The target is the glutathione S-transferase domain protein from Microcystis.

Target sequence: MTVGGEPMIYHITTERGWQIAREMGEYRAYSLKNEGFIHCSTLEQIPKVVDAFYQNQPDLLVLAISPEQLQSPVKWEQPQHPNPENATLELEKETFPHIYGAINLESVVFVKPLEELLNS

Starting minibinder sequence: SLSPAERELRRLIRLGKKGDEEAIDKIVAIVKSGRKFSEDDKKALLDFRETFGDFREILIIVRKQ

Structure prediction before any mutation:
Amino acid sequence: MTVGGEPMIYHITTERGWQIAREMGEYRAYSLKNEGFIHCSTLEQIPKVVDAFYQNQPDLLVLAISPEQLQSPVKWEQPQHPNPENATLELEKETFPHIYGAINLESVVFVKPLEELLNS
Amino acid sequence: SLSPAERELRRLIRLGKKGDEEAIDKIVAIVKSGRKFSEDDKKALLDFRETFGDFREILIIVRKQ
Repeated sequence: MTVGGEPMIYHITTERGWQIAREMGEYRAYSLKNEGFIHCSTLEQIPKVVDAFYQNQPDLLVLAISPEQLQSPVKWEQPQHPNPENATLELEKETFPHIYGAINLESVVFVKPLEELLNS
Repeated sequence: SLSPAERELRRLIRLGKKGDEEAIDKIVAIVKSGRKFSEDDKKALLDFRETFGDFREILIIVRKQ
């Protein structure tokens, strides 16, 4: 099974958060503790997520993750409790990939600055 | 000149940046409480958020206020 066999899923994080993950040997977002999963998106969903959560935020990276190499399960779920900030993401039947566990580093196919990804 | 609540938030942020899990949990509770934050508190919270990668609750509160 090859890295390019399934569509990648994407996680937005900070440069410092990624640096800590490389030092620790795996990536853990705070949402894993607080919600039980790490928020991800498809490539096509990234602009909506940026608009809802990350406008004008410097130093953001996108992790491109291979589901085939990922050691934690992925579930495709609707947002459970959209708050008022998520109204522009009101995604009637749209689901997002959620990773229920840490992201093992070998599953990260590439890392790019968010701004670079959006301009490509 | 900081209020007791502002001093406590800054203490918790210092501890949380060092990985103190109890401090992190308390910061999250404060963020979710609906408390209004000064501009200096917002800056401190954004700095704290950078340590943890994806801490969406802080961004939502800061943007809303």

All structures and effects described here were predicted by a structural model and, though plausible, have not been verified by experiment.

The first variant carried E57R, in helix 4 of the binder, and the mutation was predicted to be deleterious. In the starting design, E57 hydrogen-bonded to target N34 while lying close to the like charge of target E35. Arginine might have been expected to turn that repulsion into attraction, yet the variant could not be placed on the target with confidence. Possibly the bond to N34 mattered more than the charge. The starting design remained the parent, the best design so far and the basis for the next variant.

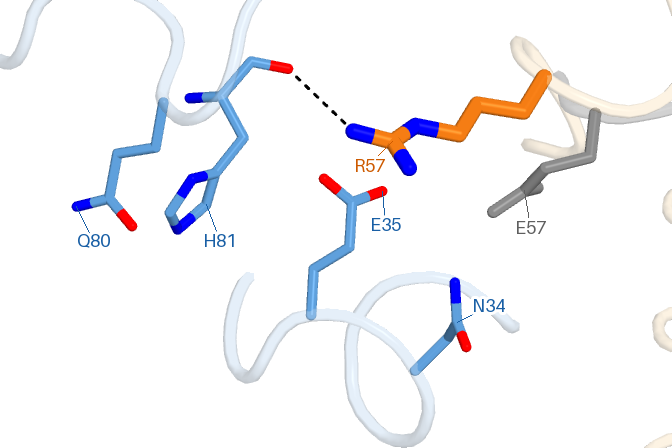
Binder mutation E57R near target N34, E35, Q80 and H81, with the old side chain in gray, the new one in orange and target residues in blue. Only one of the repeated predictions is pictured each time, with dashes for its possible hydrogen bonds; the description keeps to bonds found in a majority of the models.

I24V, in binder helix 2, was predicted to be neutral. I24 rested against the ring of target Y30, and valine, a similar branched hydrophobic residue with one carbon fewer, kept that contact. The extra carbon apparently contributed little. With nothing gained, the mutation was not carried forward.

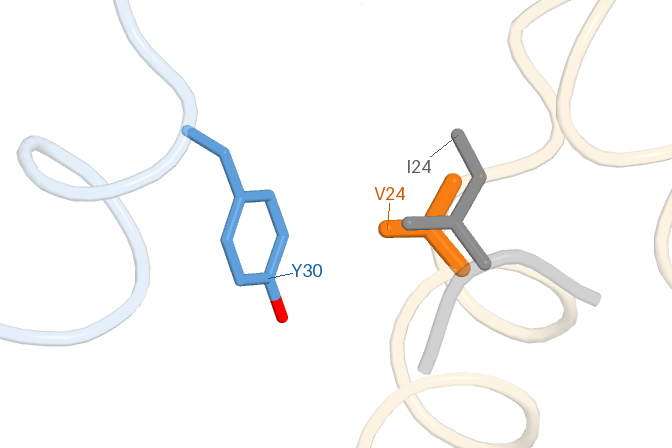
Binder mutation I24V beside target Y30.

With R56P, in binder helix 4, predicted binding was weaker. R56 had hydrogen-bonded to target H39 and Y54 and lain against H39 and F53, whereas the proline variant had no reliable bound arrangement. Proline can supply neither the reach nor the hydrogen-bond donors of arginine, and it may also have disturbed the helix.

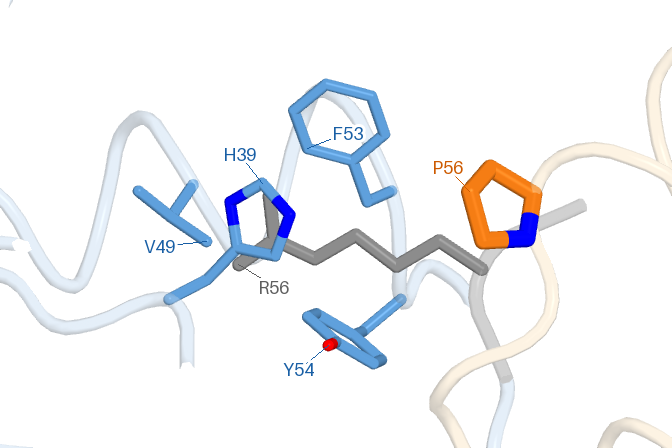
Binder mutation R56P, shown with target H39, V49, F53 and Y54.

At the same binder position, R56T was also predicted to be deleterious. The model gave no dependable placement, so no new contacts could be assigned. Threonine retains the backbone NH that proline lacks, which suggested that losing the long side chain directed at target H39, F53 and Y54 was a cost common to both variants.

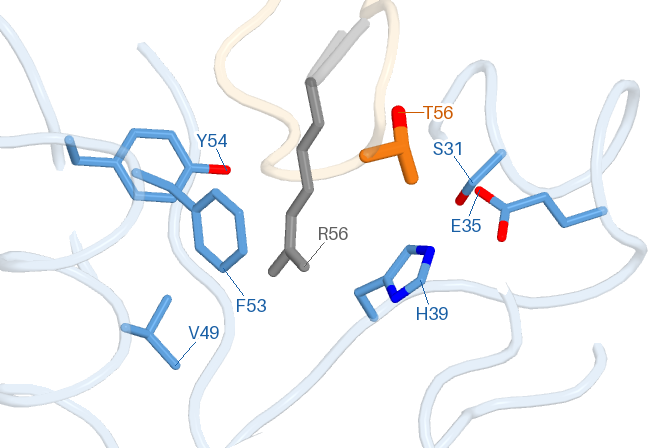
Binder mutation R56T among target S31, E35, H39, V49, F53 and Y54.

E50T changed a loop of the binder, and the modelled interface improved. E50 had made a backbone hydrogen bond to target T14, but its negative charge sat near that of target D59. The uncharged T50 only grazed T14, and the binder shifted on the target. Binder D25 gained a hydrogen bond to target Y30, and binder R49 came to rest against target Q57. In exchange, binder R56 lost its hydrogen bond to target Y54, and binder L59 lost contact with target Y54 and Q57.

Relief of the repulsion was a plausible cause, although its effect could not be separated from that of the shift. The E50T variant became the parent.

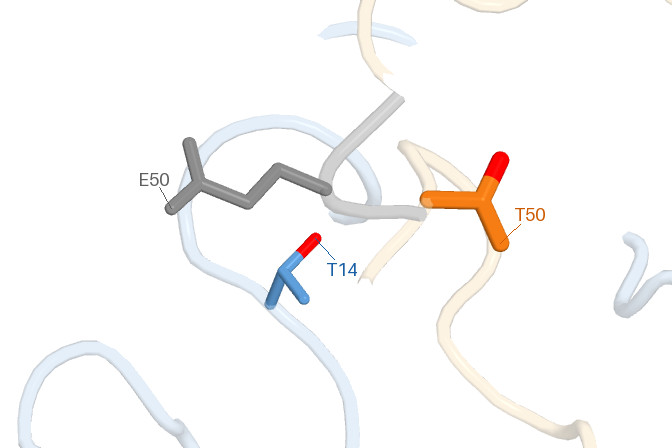
Binder mutation E50T next to target T14.

On this new parent, I60A in binder helix 4 weakened predicted binding. I60 had been seated against the rings of target F53 and H81, and with alanine the position of the binder became uncertain. A lone methyl group probably could not fill the space that isoleucine had occupied beside those rings.

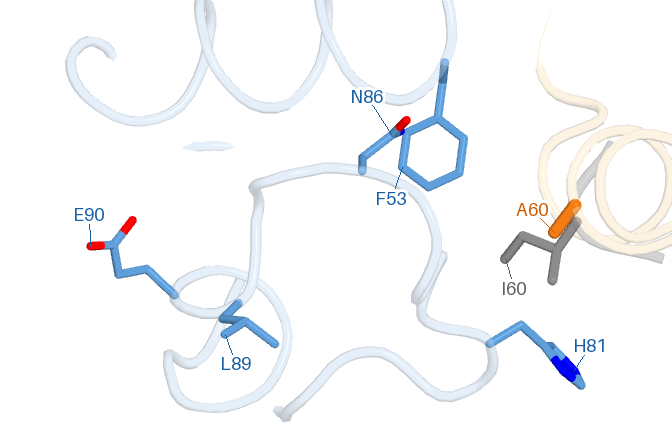
Binder mutation I60A with target F53, H81, N86, L89 and E90.

The modelled interface deteriorated with K32T, a mutation in binder helix 2. K32 had formed a hydrogen bond to target N34, and no trustworthy complex emerged once it was replaced. Lysine carries its donor at the end of a long, flexible chain, while the hydroxyl of threonine sits near the backbone and may have fallen short.

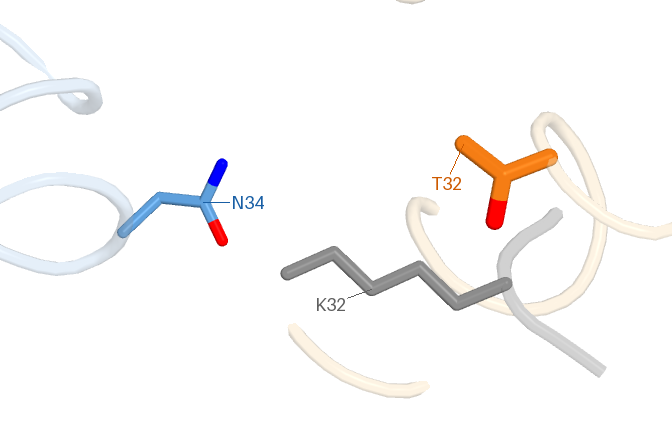
Binder mutation K32T beside target N34.

K32S, at the same site, was likewise predicted to be deleterious. Again the parent's bond to target N34 gave way to a complex too uncertain to interpret. Serine lacks the branching of threonine, so branching alone could not explain both results. Shorter reach or the loss of positive charge would fit both.

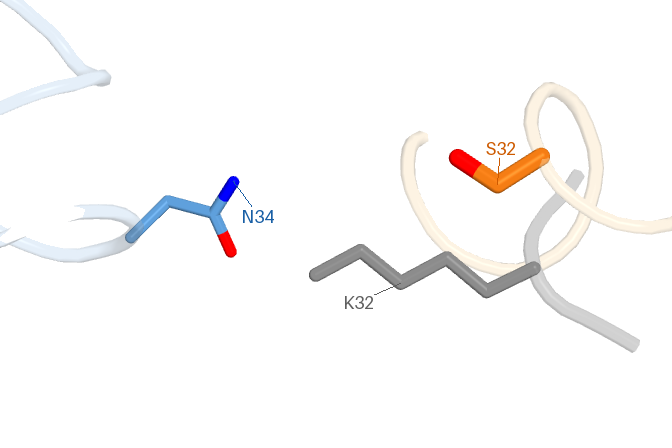
Binder mutation K32S and target N34.

R56H returned to binder helix 4 and gave weaker predicted binding. In this parent, R56 lay against target H39 and F53, though it no longer bonded to Y54. Histidine can stack on rings and form hydrogen bonds, but the variant was not docked with any certainty. Its shorter, mostly uncharged side chain seemed a poor substitute for arginine.

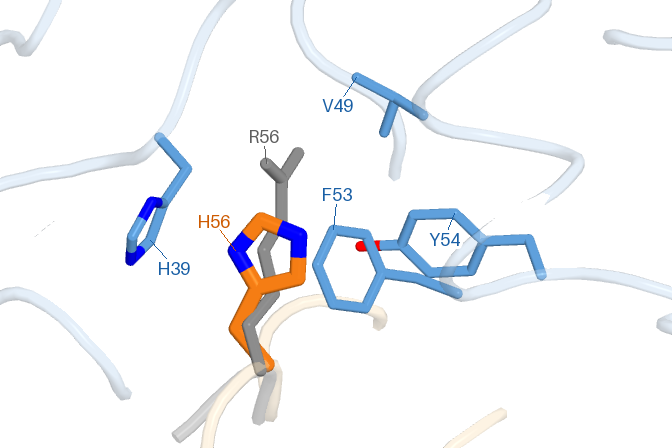
Binder mutation R56H near target H39, V49, F53 and Y54.

For R56Q, predicted binding was much weaker than for the parent. The model did not settle on a bound structure, leaving no evidence that glutamine could take over the contacts with target H39 and F53. Glutamine is polar and fairly long, but it lacks the flat, positively charged guanidinium group that can lie favorably on an aromatic ring. The contacts did not explain why it fared worse than histidine.

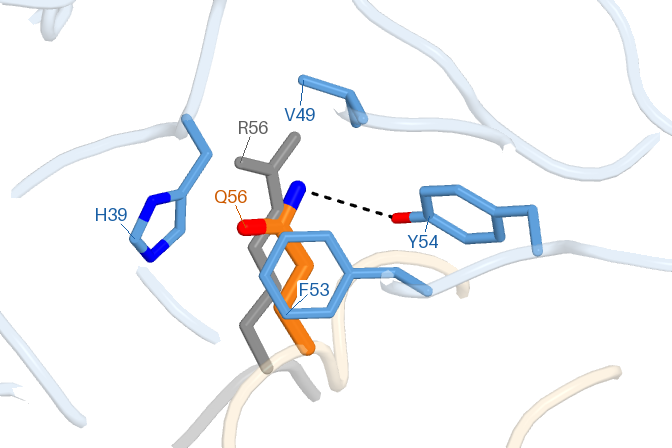
Binder mutation R56Q, with target H39, V49, F53 and Y54 drawn.

R56P, now made on the parent containing E50T, was predicted to be strongly deleterious. As before, the arginine that met target H39 and F53 was removed, and the binder could not be positioned reliably. Proline, threonine, histidine and glutamine differ widely, so the simplest inference was that this site depended on the length and charge of arginine.

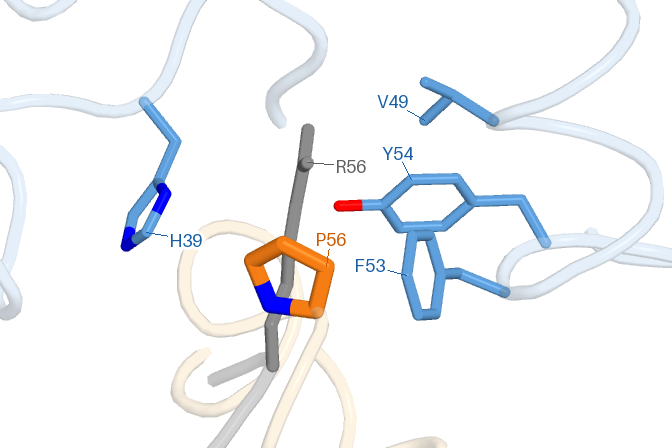
Binder mutation R56P on the E50T parent, alongside target H39, V49, F53 and Y54.

Farther along binder helix 4, R63F caused the modelled interface to deteriorate. R63 had hydrogen-bonded to the backbone of target A52. The phenylalanine side chain has no donor to offer a backbone carbonyl, which may be why this variant lacked a well-defined binding mode.

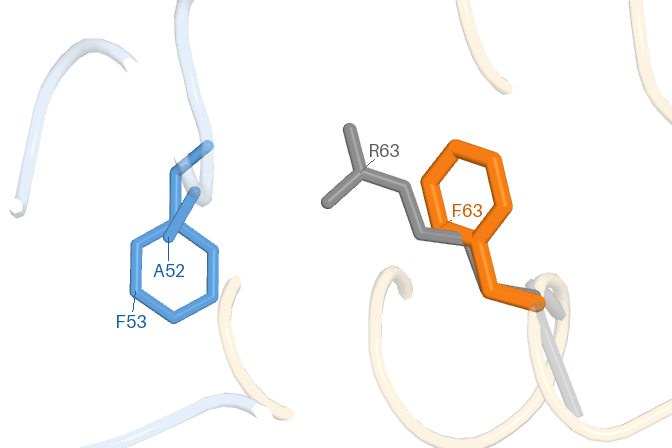
Binder mutation R63F near target A52 and F53, with the variant superimposed on the parent's pose.

R63I was predicted to be deleterious as well. Isoleucine could not reproduce the side-chain bond to the backbone of target A52, and the placement of the binder was again doubtful. Since neither an aromatic nor an aliphatic replacement served, this position appeared to favor a long polar donor over added hydrophobic surface.

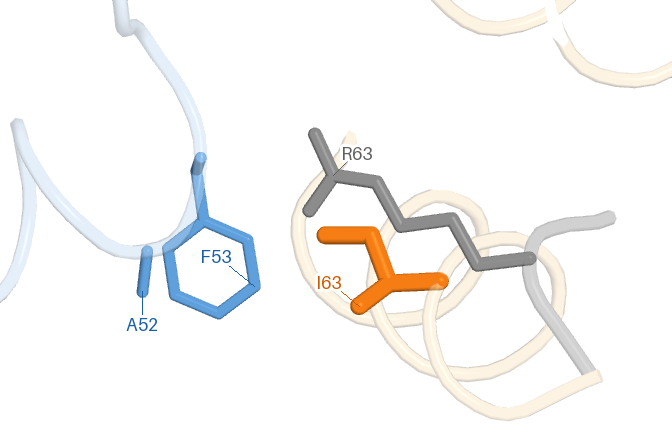
Binder mutation R63I beside target A52 and F53.

F55I, in a binder loop, left predicted binding essentially unchanged. Both the original phenylalanine and the new isoleucine leaned on target Y30. Hydrophobic bulk without an aromatic ring therefore seemed sufficient for this contact. The parent kept F55.

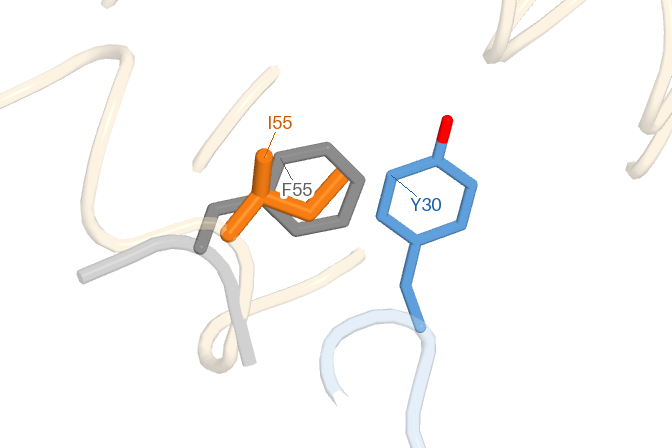
Binder mutation F55I next to target Y30.

With F52Y, at a nearby binder loop position, the modelled interface improved greatly. F52 had made a backbone hydrogen bond to target Y27 and touched target A29. Y52 nestled against target G17, Y27, R28, A29 and Y30, and its hydrogen bond went to the backbone of R28. Elsewhere, binder D25 gained a backbone hydrogen bond to target Y30 and binder T50 came into contact with the same residue, while binder D54 and F55 lost their contacts with target A29 and Y30, respectively.

Tyrosine differs from phenylalanine only by a hydroxyl group. A reasonable inference is that this group found a partner in the target backbone and anchored the ring where it could pack more broadly. F52Y was carried forward with E50T in the new parent.

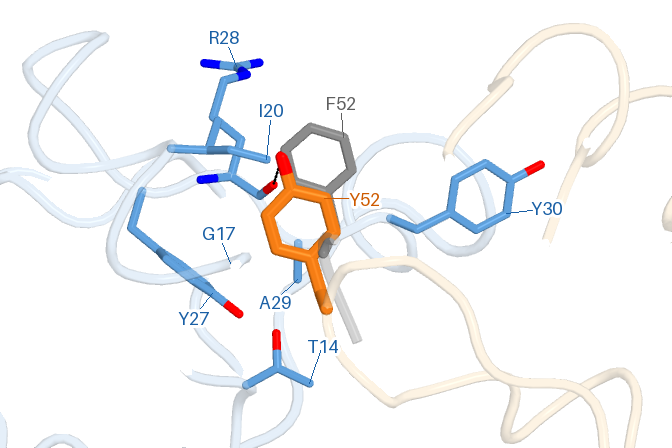
Binder mutation F52Y among target T14, G17, I20, Y27, R28, A29 and Y30.

I60M, in binder helix 4, made predicted binding much weaker. Where I60 had contacted both F53 and H81 of the target, methionine retained only F53. The effects also spread across the interface. Binder D25 lost its backbone hydrogen bond to target Y30, binder T50 parted from Y30, and binder Y52 no longer reached target G17. New contacts of binder T51 with target I20 and binder F55 with target Y30 evidently did not compensate. Methionine is hydrophobic and similar in size to isoleucine, so the compact, branched shape was probably what mattered.

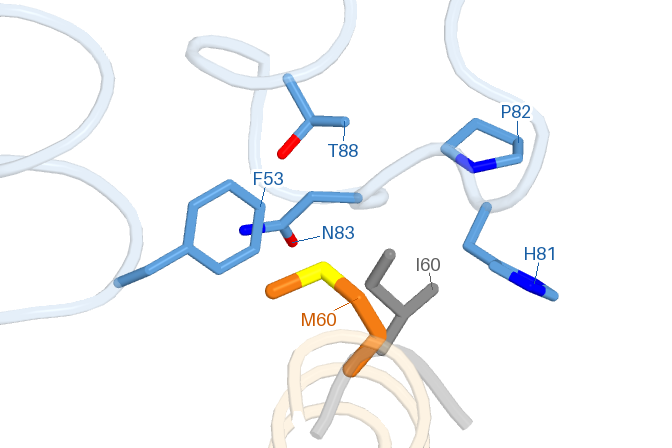
Binder mutation I60M with target F53, H81, P82, N83 and T88.

E57R was tested again, this time alongside E50T and F52Y, and was predicted to be highly deleterious. In the parent, binder E57 hydrogen-bonded to target N34 and lay against target E35 despite their like charges. The arginine variant once more yielded no credible complex. On both parents, then, an apparent charge conflict was a poor guide, perhaps because glutamate also provided a fit and a hydrogen bond that arginine could not.

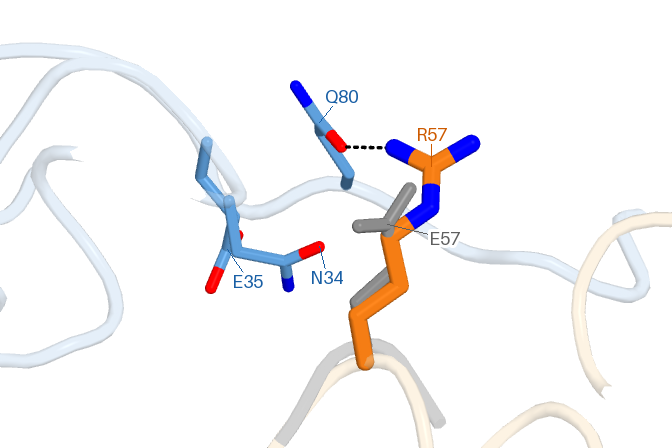
Binder mutation E57R near target N34, E35 and Q80.

When I60A was repeated on this parent, the modelled interface deteriorated sharply. The side chain that had met target F53 and H81 was cut back to a methyl group, and the bound arrangement became unreliable. The added contacts of binder Y52 apparently could not make up for lost packing in helix 4.

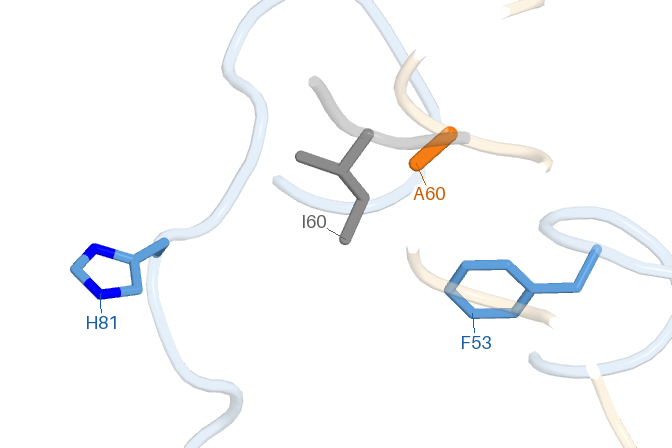
Binder mutation I60A beside target F53 and H81.

The best design overall carried E50T and F52Y. Its interface was modelled with confidence, and its predicted binding was much stronger than that of the starting design.

Final sequence: SLSPAERELRRLIRLGKKGDEEAIDKIVAIVKSGRKFSEDDKKALLDFRTTYGDFREILIIVRKQ

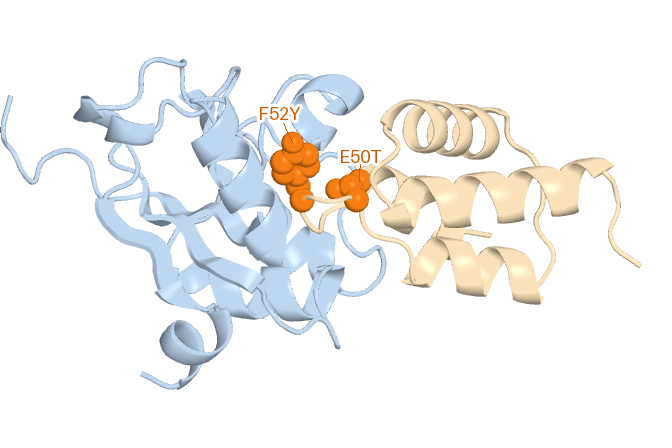
The whole final complex, with the target in pale blue, the binder in pale orange and the side chains introduced by E50T and F52Y as orange spheres.

Taken together, the predictions favored a binder that engaged two regions of this target. The first, around target Y27 to Y30, was best served by tyrosine at binder position 52, combining a ring for packing with a hydrogen bond to the target backbone. Uncharged threonine was preferred to glutamate at binder position 50. Binder I24 and V28 supplied hydrophobic contact with target Y30, and binder E21 and D25 formed salt bridges with target K33, although of these four only I24 was varied. Valine at position 24 and isoleucine at position 55 were tolerated without benefit.

In the second region, around target H39, A52, F53 and H81, the predictions favored three side chains on binder helix 4: arginine at 56 to lie against the rings, isoleucine at 60 for compact hydrophobic packing, and arginine at 63 to reach the target backbone. They also favored keeping binder K32 and E57 as hydrogen-bond partners for target N34. The changes to avoid in the binder, according to the model, were short polar residues at 32, any of the tested replacements at 56, charge reversal at 57, a smaller or more flexible side chain at 60, and hydrophobic residues at 63.